# Designing a minibinder against ribosomal protein bS20

The target is the bacterial small ribosomal subunit protein bS20.

Target sequence: MPLRHKSAIRQHRRSLKNRATNQRNKSMMRTYIKKIRETIESGNREAALELLPKVVKIIDKTVAKGAIHKNTGSRYKSRLSKQVQMMTSSAS

Starting binder: MSEEDKRELRKDLVRDYLKAKREIEEGGPTKEHADFLEMIIYEIADLGGNGDPDNYDDEDITPEKIREYLRKRFPDFEELEKELENE

The predicted pose of the binder on its target:
């Protein structure tokens, strides 16, 4: 439903500012997630292990800024950790 | 990663999707669900594509549309869905 009311316009303006800030924070997080996933797929275990704590920190910052829910952040971290773990299991 | 490892990651994502779908059906969608479903859209692109999600609008952040993306990107989606329904 498109916005059409004056009170919705005021609420909409605040929501747009928050949305833009949240999108910027999520975009930075997703850039780091993509980077570590590319590193995992390339098989570079040392680079992935070096990146993992940096990506975890970015996810935690994104949660702290309110851009994503803590439960979503926890699932990202769990999935990335599992993917890195699978590198060491399957490499041999 | 082995194909078996990749399948396990796809299955985990389908499990997350089914949980969110059930919660929305039982109690209606929340902002937490929207964030979670958006995460799933990006995960589908990473696991079943080239990491770049298809263009989507806010209206595409629904369980129905995500099911379409899962079917498109995960060739074993229906097998995974059936397995999880039997768990």
């Amino acid at each position: 439903m498109p916005l059409r009311h004056k009170s919705a316009i005021r609420q909409h303006r605040r929501s747009l500012k928050n949305r833009a800030t949240n999108q910027r924070n999520k975009s930075m997080m997703r850039t780091y997630i993509k980077k570590i996933r590319e590193t995992i797929e390339s098989g570079n275990r040392e680079a992935a292990l070096e990146l993992l704590p940096k990506v975890v920190k970015i996810i935690d910052k994104t949660v702290a800024k309110g851009a994503i829910h803590k439960n979503t952040g926890s699932r990202y971290k769990s999935r990335l950790s599992k993917q890195v773990q699978m590198m060491t299991s399957s490499a041999s | 990663m082995s194909e078996e490892d990749k399948r396990e990651l796809r299955k985990d994502l389908v499990r997350d999707y089914l949980k969110a779908k059930r919660e929305i059906e039982e109690g209606g969608p929340t902002k937490e669900h929207a964030d979670f479903l958006e995460m799933i859209i990006y995960e589908i692109a990473d696991l079943g594509g080239n990491g770049d999600p298809d263009n989507y609008d806010d209206e595409d952040i629904t369980p129905e549309k995500i099911r379409e993306y899962l079917r498109k990107r995960f060739p074993d989606f229906e097998e995974l869905e059936k397995e999880l329904e039997n768990e």

Every structure and binding outcome here is a prediction from a modelled interface, not a measurement.

## The two helices and the target's arginines

Q: The first mutant is L9F/D16N/K19R/D58S. Binder L9 meets target R79, Q83 and M86, binder D16 pairs with target R75, binder D58 grazes target R19, and binder K19 has no steady partner. Which binds more strongly, mutant or parent sequence?

A: The parent sequence is predicted to, so it stays. The mutant has no reliable pose, but losing the charge opposite target R75 may contribute.

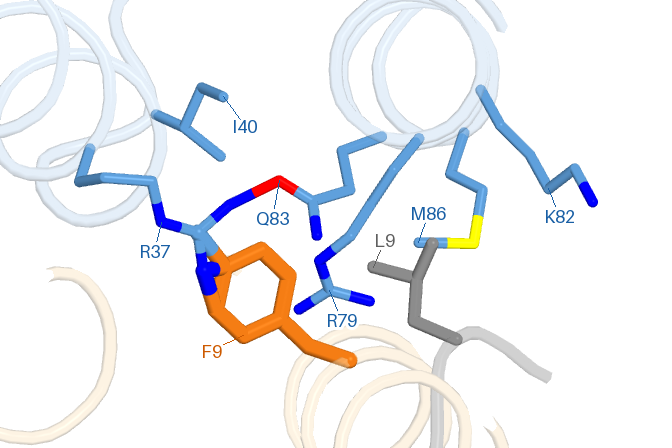
L9F near target R79, Q83 and M86, with the old side chain gray, the new one orange and target residues blue. Throughout, dashed lines are the polar contacts of just the one model drawn; the text follows the consensus of the predictions, so the two can differ.

Q: In L13T/D16E/D46Y/D58E, the old residues touch target R79, R75, R37 and, faintly, R19, respectively. Is this mutant worse at binding?

A: No, it is predicted to be far better and becomes the parent sequence. In a shifted pose, binder Y46 lies against target R37 and hydrogen bonds to target E41. Binder T13 and E58 hydrogen bond to target R79 and Q23, respectively, while binder E16 keeps the salt bridge to target R75. Longer reach and new hydroxyl groups plausibly suit this polar surface, though no substitution is tested alone.

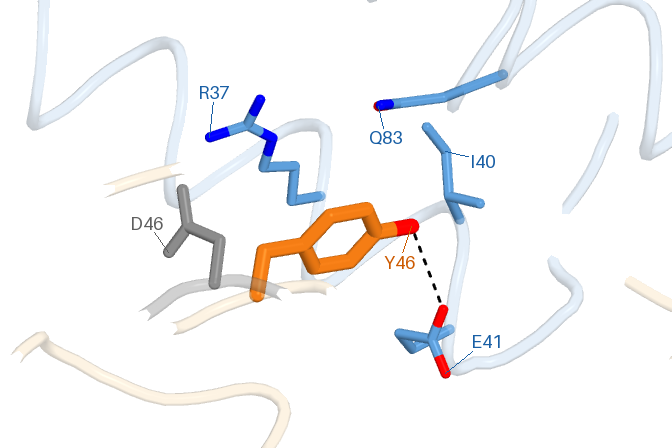
D46Y beside target R37, I40 and E41.

Q: Binder M39 rests against target T72, R75 and Y76, and binder Y42 against target R30. Does M39A/Y42F weaken binding?

A: No, predicted binding is about the same, and the parent sequence stays. Binder A39 still touches target Y76, and binder F42 target R30. The long methionine and the tyrosine hydroxyl seem dispensable here.

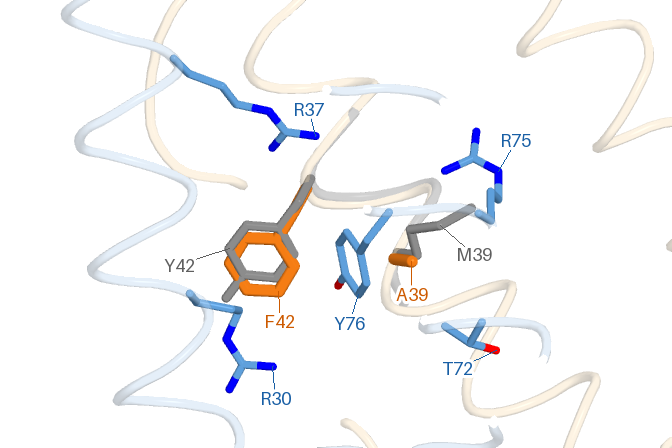
M39A/Y42F with target R30, T72 and Y76.

Q: T13A/M39E/Y46D/N50D changes the binder's partners for target R79, Y76 and R37, plus a loop residue brushing target E41. Does mutant or parent sequence bind more strongly?

A: The prediction heavily favors the parent sequence, and the mutant cannot be placed with confidence. Extra acids apparently cannot replace the lost packing and hydrogen bonds, and binder D46 might repel target E41.

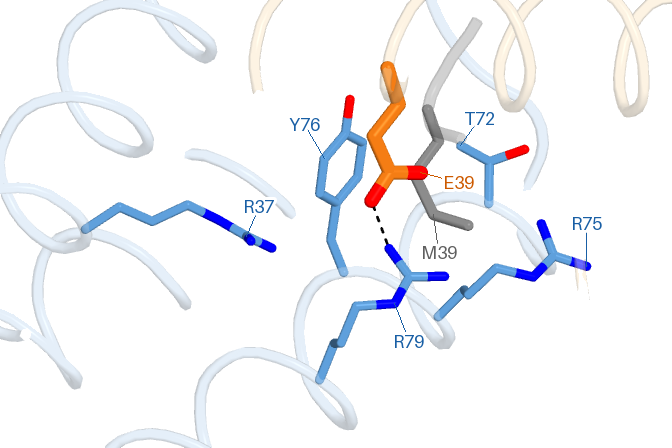
M39E near target T72, R75 and Y76.

Q: Binder D5 touches target M86 and S90, binder H33 has no steady contact, binder M39 meets target Y76, and binder E43 pairs with target R37 and R79. Is D5N/H33L/M39A/E43D a worse binder?

A: Yes, it is predicted to be far worse and is dropped. With no dependable pose, the contacts cannot explain why.

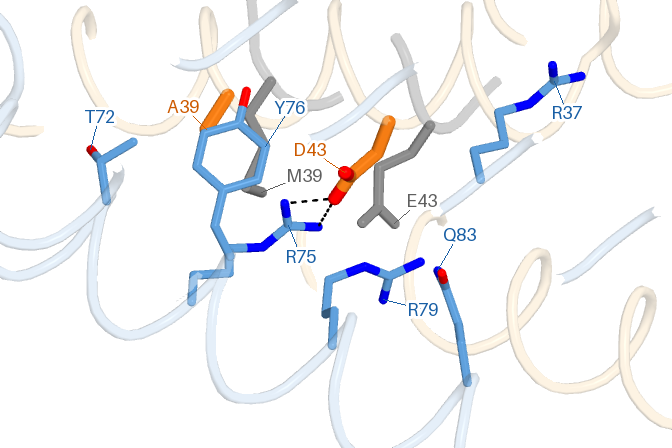
M39A/E43D among target R37, Y76 and R79.

Q: Does M39A/E43D alone, changing those same contacts with target Y76, R37 and R79, weaken the binder?

A: No, predicted binding is stronger, and this becomes the parent sequence. Binder D43 forms salt bridges with target R37, R75 and R79, and binder E16 gains one with target R79. The small alanine may let the arginines gather around the shorter acid. The comparison also implicates D5N, H33L or both in the previous result.

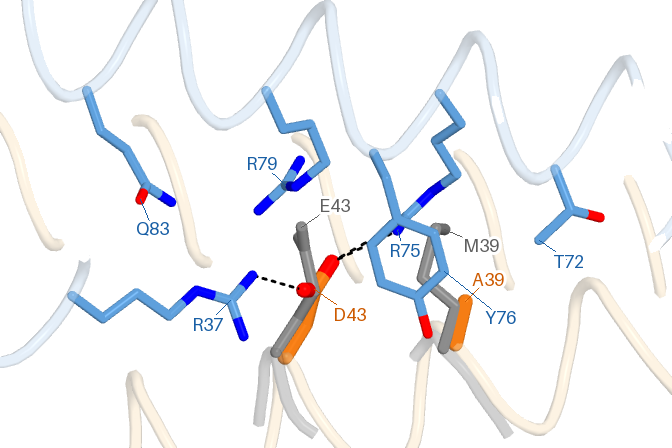
M39A/E43D with target R37, R75 and R79.

Q: Binder L9 lies against target Q83 and M86, and binder D35 against target I68 and T72. Binder D43 pairs with the arginines, and binder D52 with target K34. How does L9E/D35E/D43M/D52R rank against the parent sequence?

A: It ranks far lower in predicted binding, has no clear pose and is discarded. Methionine cannot form salt bridges, and an arginine facing target K34 probably adds repulsion.

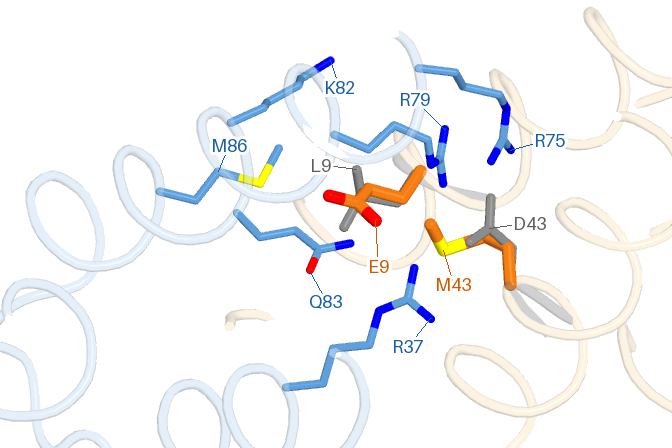
L9E/D43M laid onto the earlier pose, near target R37, R79 and M86.

Q: Binder E16 and F36 contact target R75, which binder I40 only grazes, while binder Y46 meets target R37 and E41. Is E16W/F36L/I40W/Y46Q worse at binding?

A: Yes, much worse by prediction, so the parent sequence stays. No trustworthy pose emerges. The tryptophans may crowd target R75 just as it loses an acidic partner.

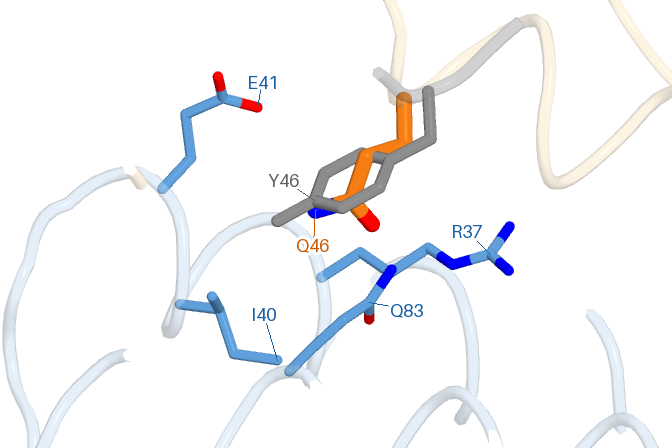
Y46Q beside target R37 and E41.

## The N-terminal end and the face toward target R30

Q: Binder D5 and L9 both touch target M86, and they hydrogen bond to target S90 and R79, respectively. Does D5L/L9F weaken binding?

A: No, it strengthens predicted binding and becomes the parent sequence. Binder L5 sits against target M86, and binder F9 spreads across target R79, K82 and Q83. Binder D12 switches its salt bridge from target K82 to R79. Hydrophobic side chains probably suit the methionine and the carbon stems of its polar neighbors, though the two effects cannot be separated.

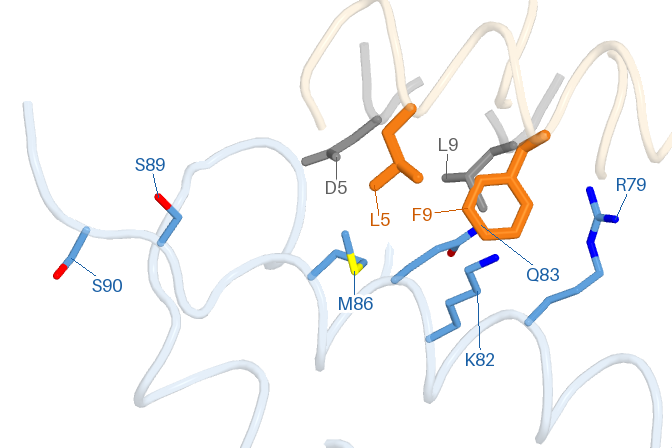
D5L/L9F with target R79, K82, Q83 and M86.

Q: Binder A39 touches target Y76, and binder Y42 target R30. Which binds more strongly, A39Y/Y42Q or the parent sequence?

A: The parent sequence, by a wide predicted margin. Binder Y39 reaches target I33, R37, Y76 and R79, and binder Q42 hydrogen bonds to target R37. However, the pose shifts, and binder M1 and K6 lose target E41. The large ring may push the helices out of a better arrangement.

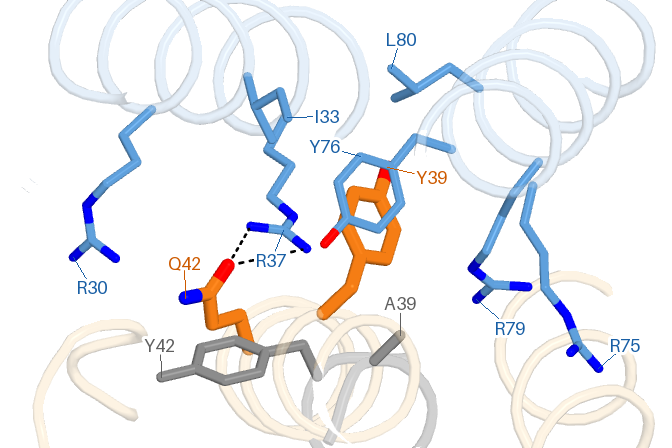
A39Y/Y42Q among target R30, I33, R37 and Y76.

Q: Binder K31 skims target G66 and A67, while binder Y42 leans on target R30. Is K31Y/Y42F worse at binding?

A: Yes, it is predicted to be far worse and is dropped. In a shifted pose, binder F42 adds contacts with target I33, K34 and R37, but the salt bridges from binder E16 to target R79 and binder D52 to target K34 disappear. Y42F is tolerated alongside M39A, so K31Y, now brushing target A8, may be responsible.

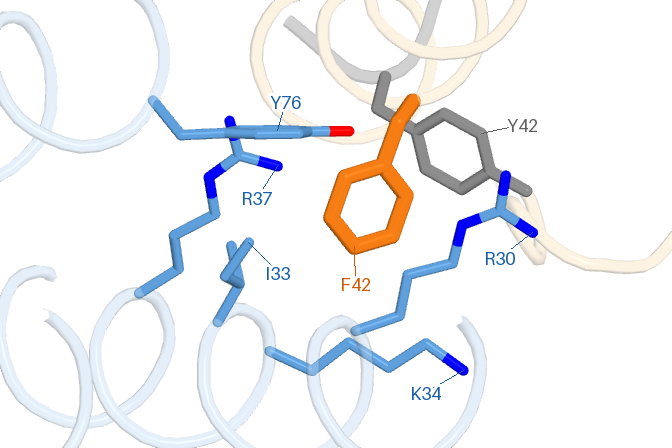
Y42F near target R30, I33, K34 and R37.

Q: Binder M1 contacts target E41 and Q83. Does M1F/Y42D, which also replaces the ring against target R30, weaken binding?

A: Yes, predicted binding falls sharply, and the parent sequence stays. Binder F1 meets target I40 and M86, while binder D42 pairs with target R30 and hydrogen bonds to target R37 and Y76. These contacts do not explain the loss, though ring packing may be worth more here than a salt bridge.

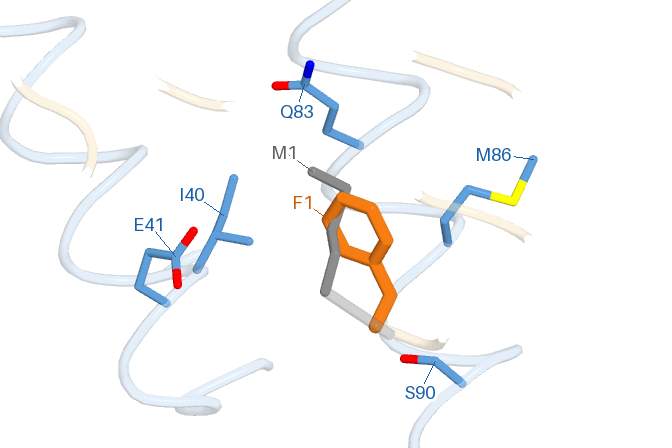
M1F with target I40, E41, Q83 and M86.

Q: Binder F9 covers target R79, K82 and Q83, and binder Y56 just reaches target R30. How does F9T/Y56D rank against the parent sequence?

A: It is predicted to bind far more weakly and is set aside. Binder T9 scarcely reaches the target, binder D56 has no steady partner, and binder D12 loses its salt bridge to target R79. Threonine is probably too small for this patch.

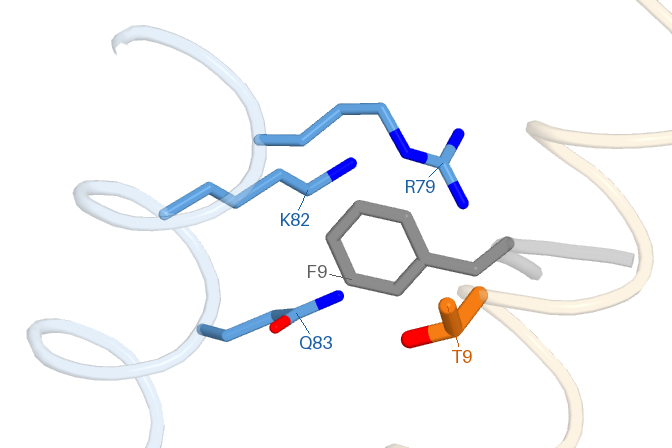
F9T beside target R79, K82 and Q83.

## Around target R75 and the flanking salt bridges

Q: Binder F36 rests on target R75, and binder D52 pairs with target K34. Is F36Y/D52F a worse binder?

A: Yes, the prediction is much worse, and neither substitution is kept. Binder Y36 still touches target R75, but binder F52 finds no steady contact. The lost salt bridge is a likely cause, although the added hydroxyl could also matter.

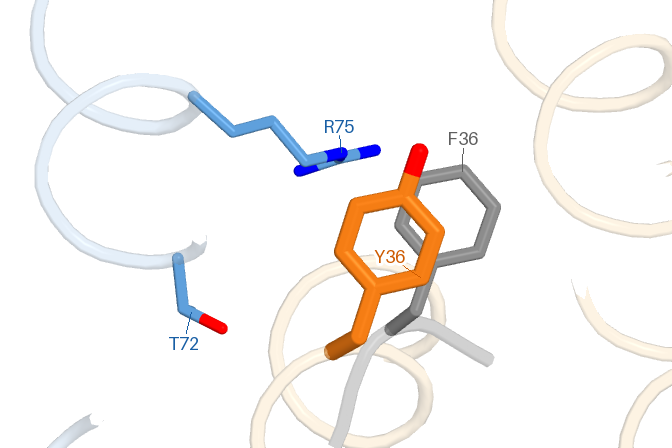
F36Y with target T72 and R75.

Q: Binder I40 lies at the edge of target R75, and binder D43 pairs with target R37, R75 and R79. Does I40K/D43N weaken binding?

A: Yes, the modelled mutant is far weaker, lacks a reliable pose and is dropped. Removing a negative charge and adding a positive one likely makes this spot inhospitable to the arginines.

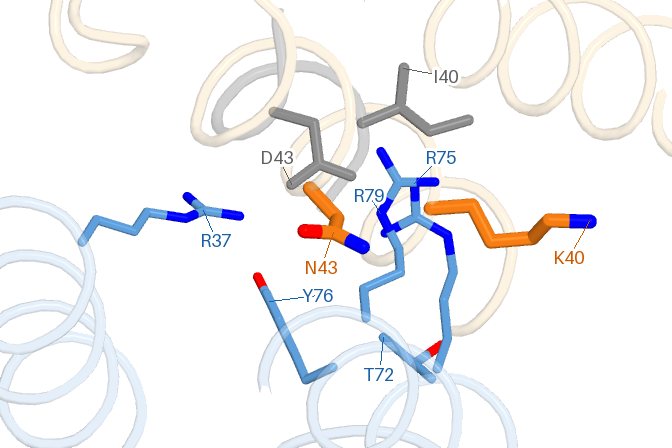
I40K/D43N laid onto the earlier pose, near target R37, R75 and R79.

Q: M1L/F9L/H33L/Y42F alters the binder's contacts with target E41, the R79 to Q83 patch and R30, plus a histidine without a steady partner. Is the mutant or the parent sequence stronger?

A: The parent sequence is predicted to be far stronger, and the mutant's placement is uncertain. Losing the binder's F9 ring may hurt. H33L also recurs in a poor mutant, though it is not isolated.

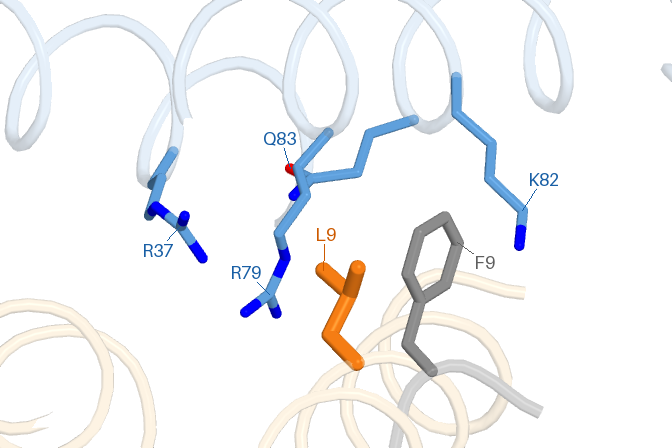
F9L near target R79, K82 and Q83.

Q: Binder T13 hydrogen bonds to target R79, and binder A39 touches target Y76. Is T13E/A39Y worse at binding?

A: Yes, far worse by prediction, with no convincing pose, so it is discarded. Both A39Y mutants fare badly, which suggests limited room at that position.

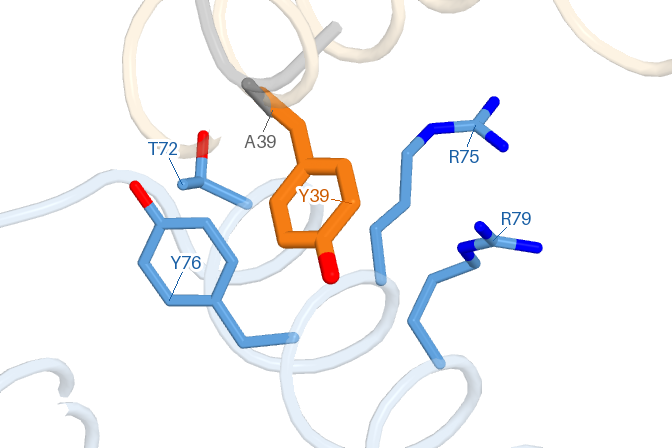
A39Y among target T72, R75, Y76 and R79.

Q: Binder Y42 lies along target R30, and binder L47 brushes target R79. Does Y42I/L47R weaken the binder?

A: Yes, predicted binding drops steeply, and the parent sequence stays. Without a settled pose the cause is uncertain, but the missing ring and repulsion from target R79 are both plausible.

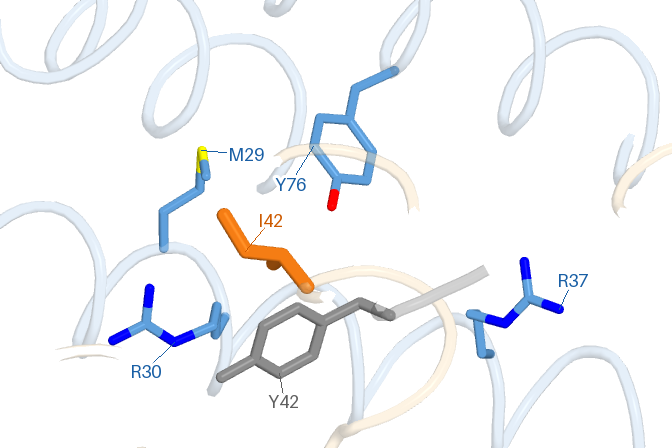
Y42I beside target M29, R30 and R37.

Q: Binder E16 and F36 meet target R75, binder E38 pairs with target K26 and R30, and binder E59 with target R19. Which binds more strongly, E16D/F36Y/E38R/E59D or the parent sequence?

A: The parent sequence is expected to, by a large margin. The mutant has no dependable pose. E38R probably turns attraction into repulsion, and the shortened acids may reach their partners less easily.

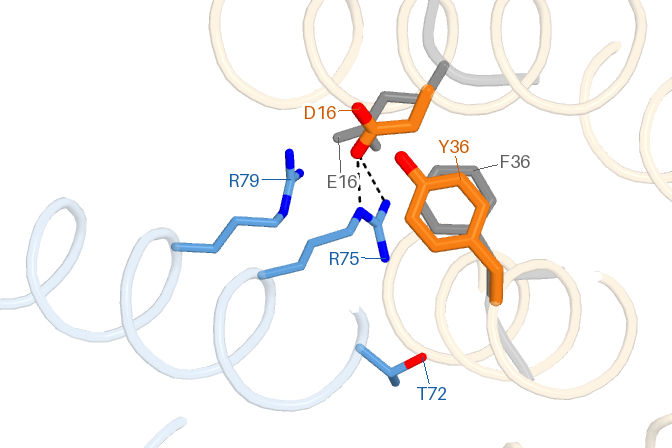
E16D/F36Y with target T72, R75 and R79.

## The whole interface

The best design carries D5L/L9F/L13T/D16E/M39A/E43D/D46Y/D58E and is predicted to bind far better than the start.

Final binder: MSEELKREFRKDTVREYLKAKREIEEGGPTKEHADFLEAIIYDIAYLGGNGDPDNYDEEDITPEKIREYLRKRFPDFEELEKELENE

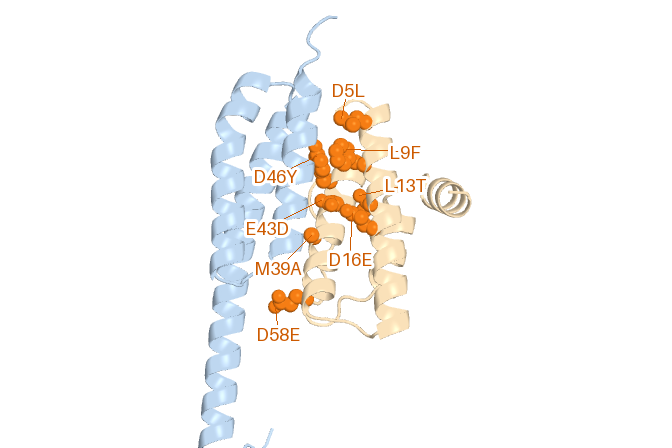
The final complex, with the target pale blue, the binder pale orange and side chains that differ from the start as orange spheres.

The predictions favor well-placed acids: binder D12, E16 and D43 around the target's R37, R75 and R79 cluster, binder E38 opposite target K26 and R30, and binder D52 opposite target K34. Binder T13 and E58 add hydrogen bonds.

Around these charges, they favor a hydrophobic residue at binder position 5, aromatic rings at 9, 42 and 46 lying along the target's long side chains, and a small residue at 39 together with aspartate at 43. Because the substitutions come in groups, each preference is an inference.

They disfavor mutants that remove the central acids, bring positive charge near the target's arginines and lysines, put bulky rings at binder positions 39 or 40, or trade the packing rings for smaller polar residues, even acidic ones.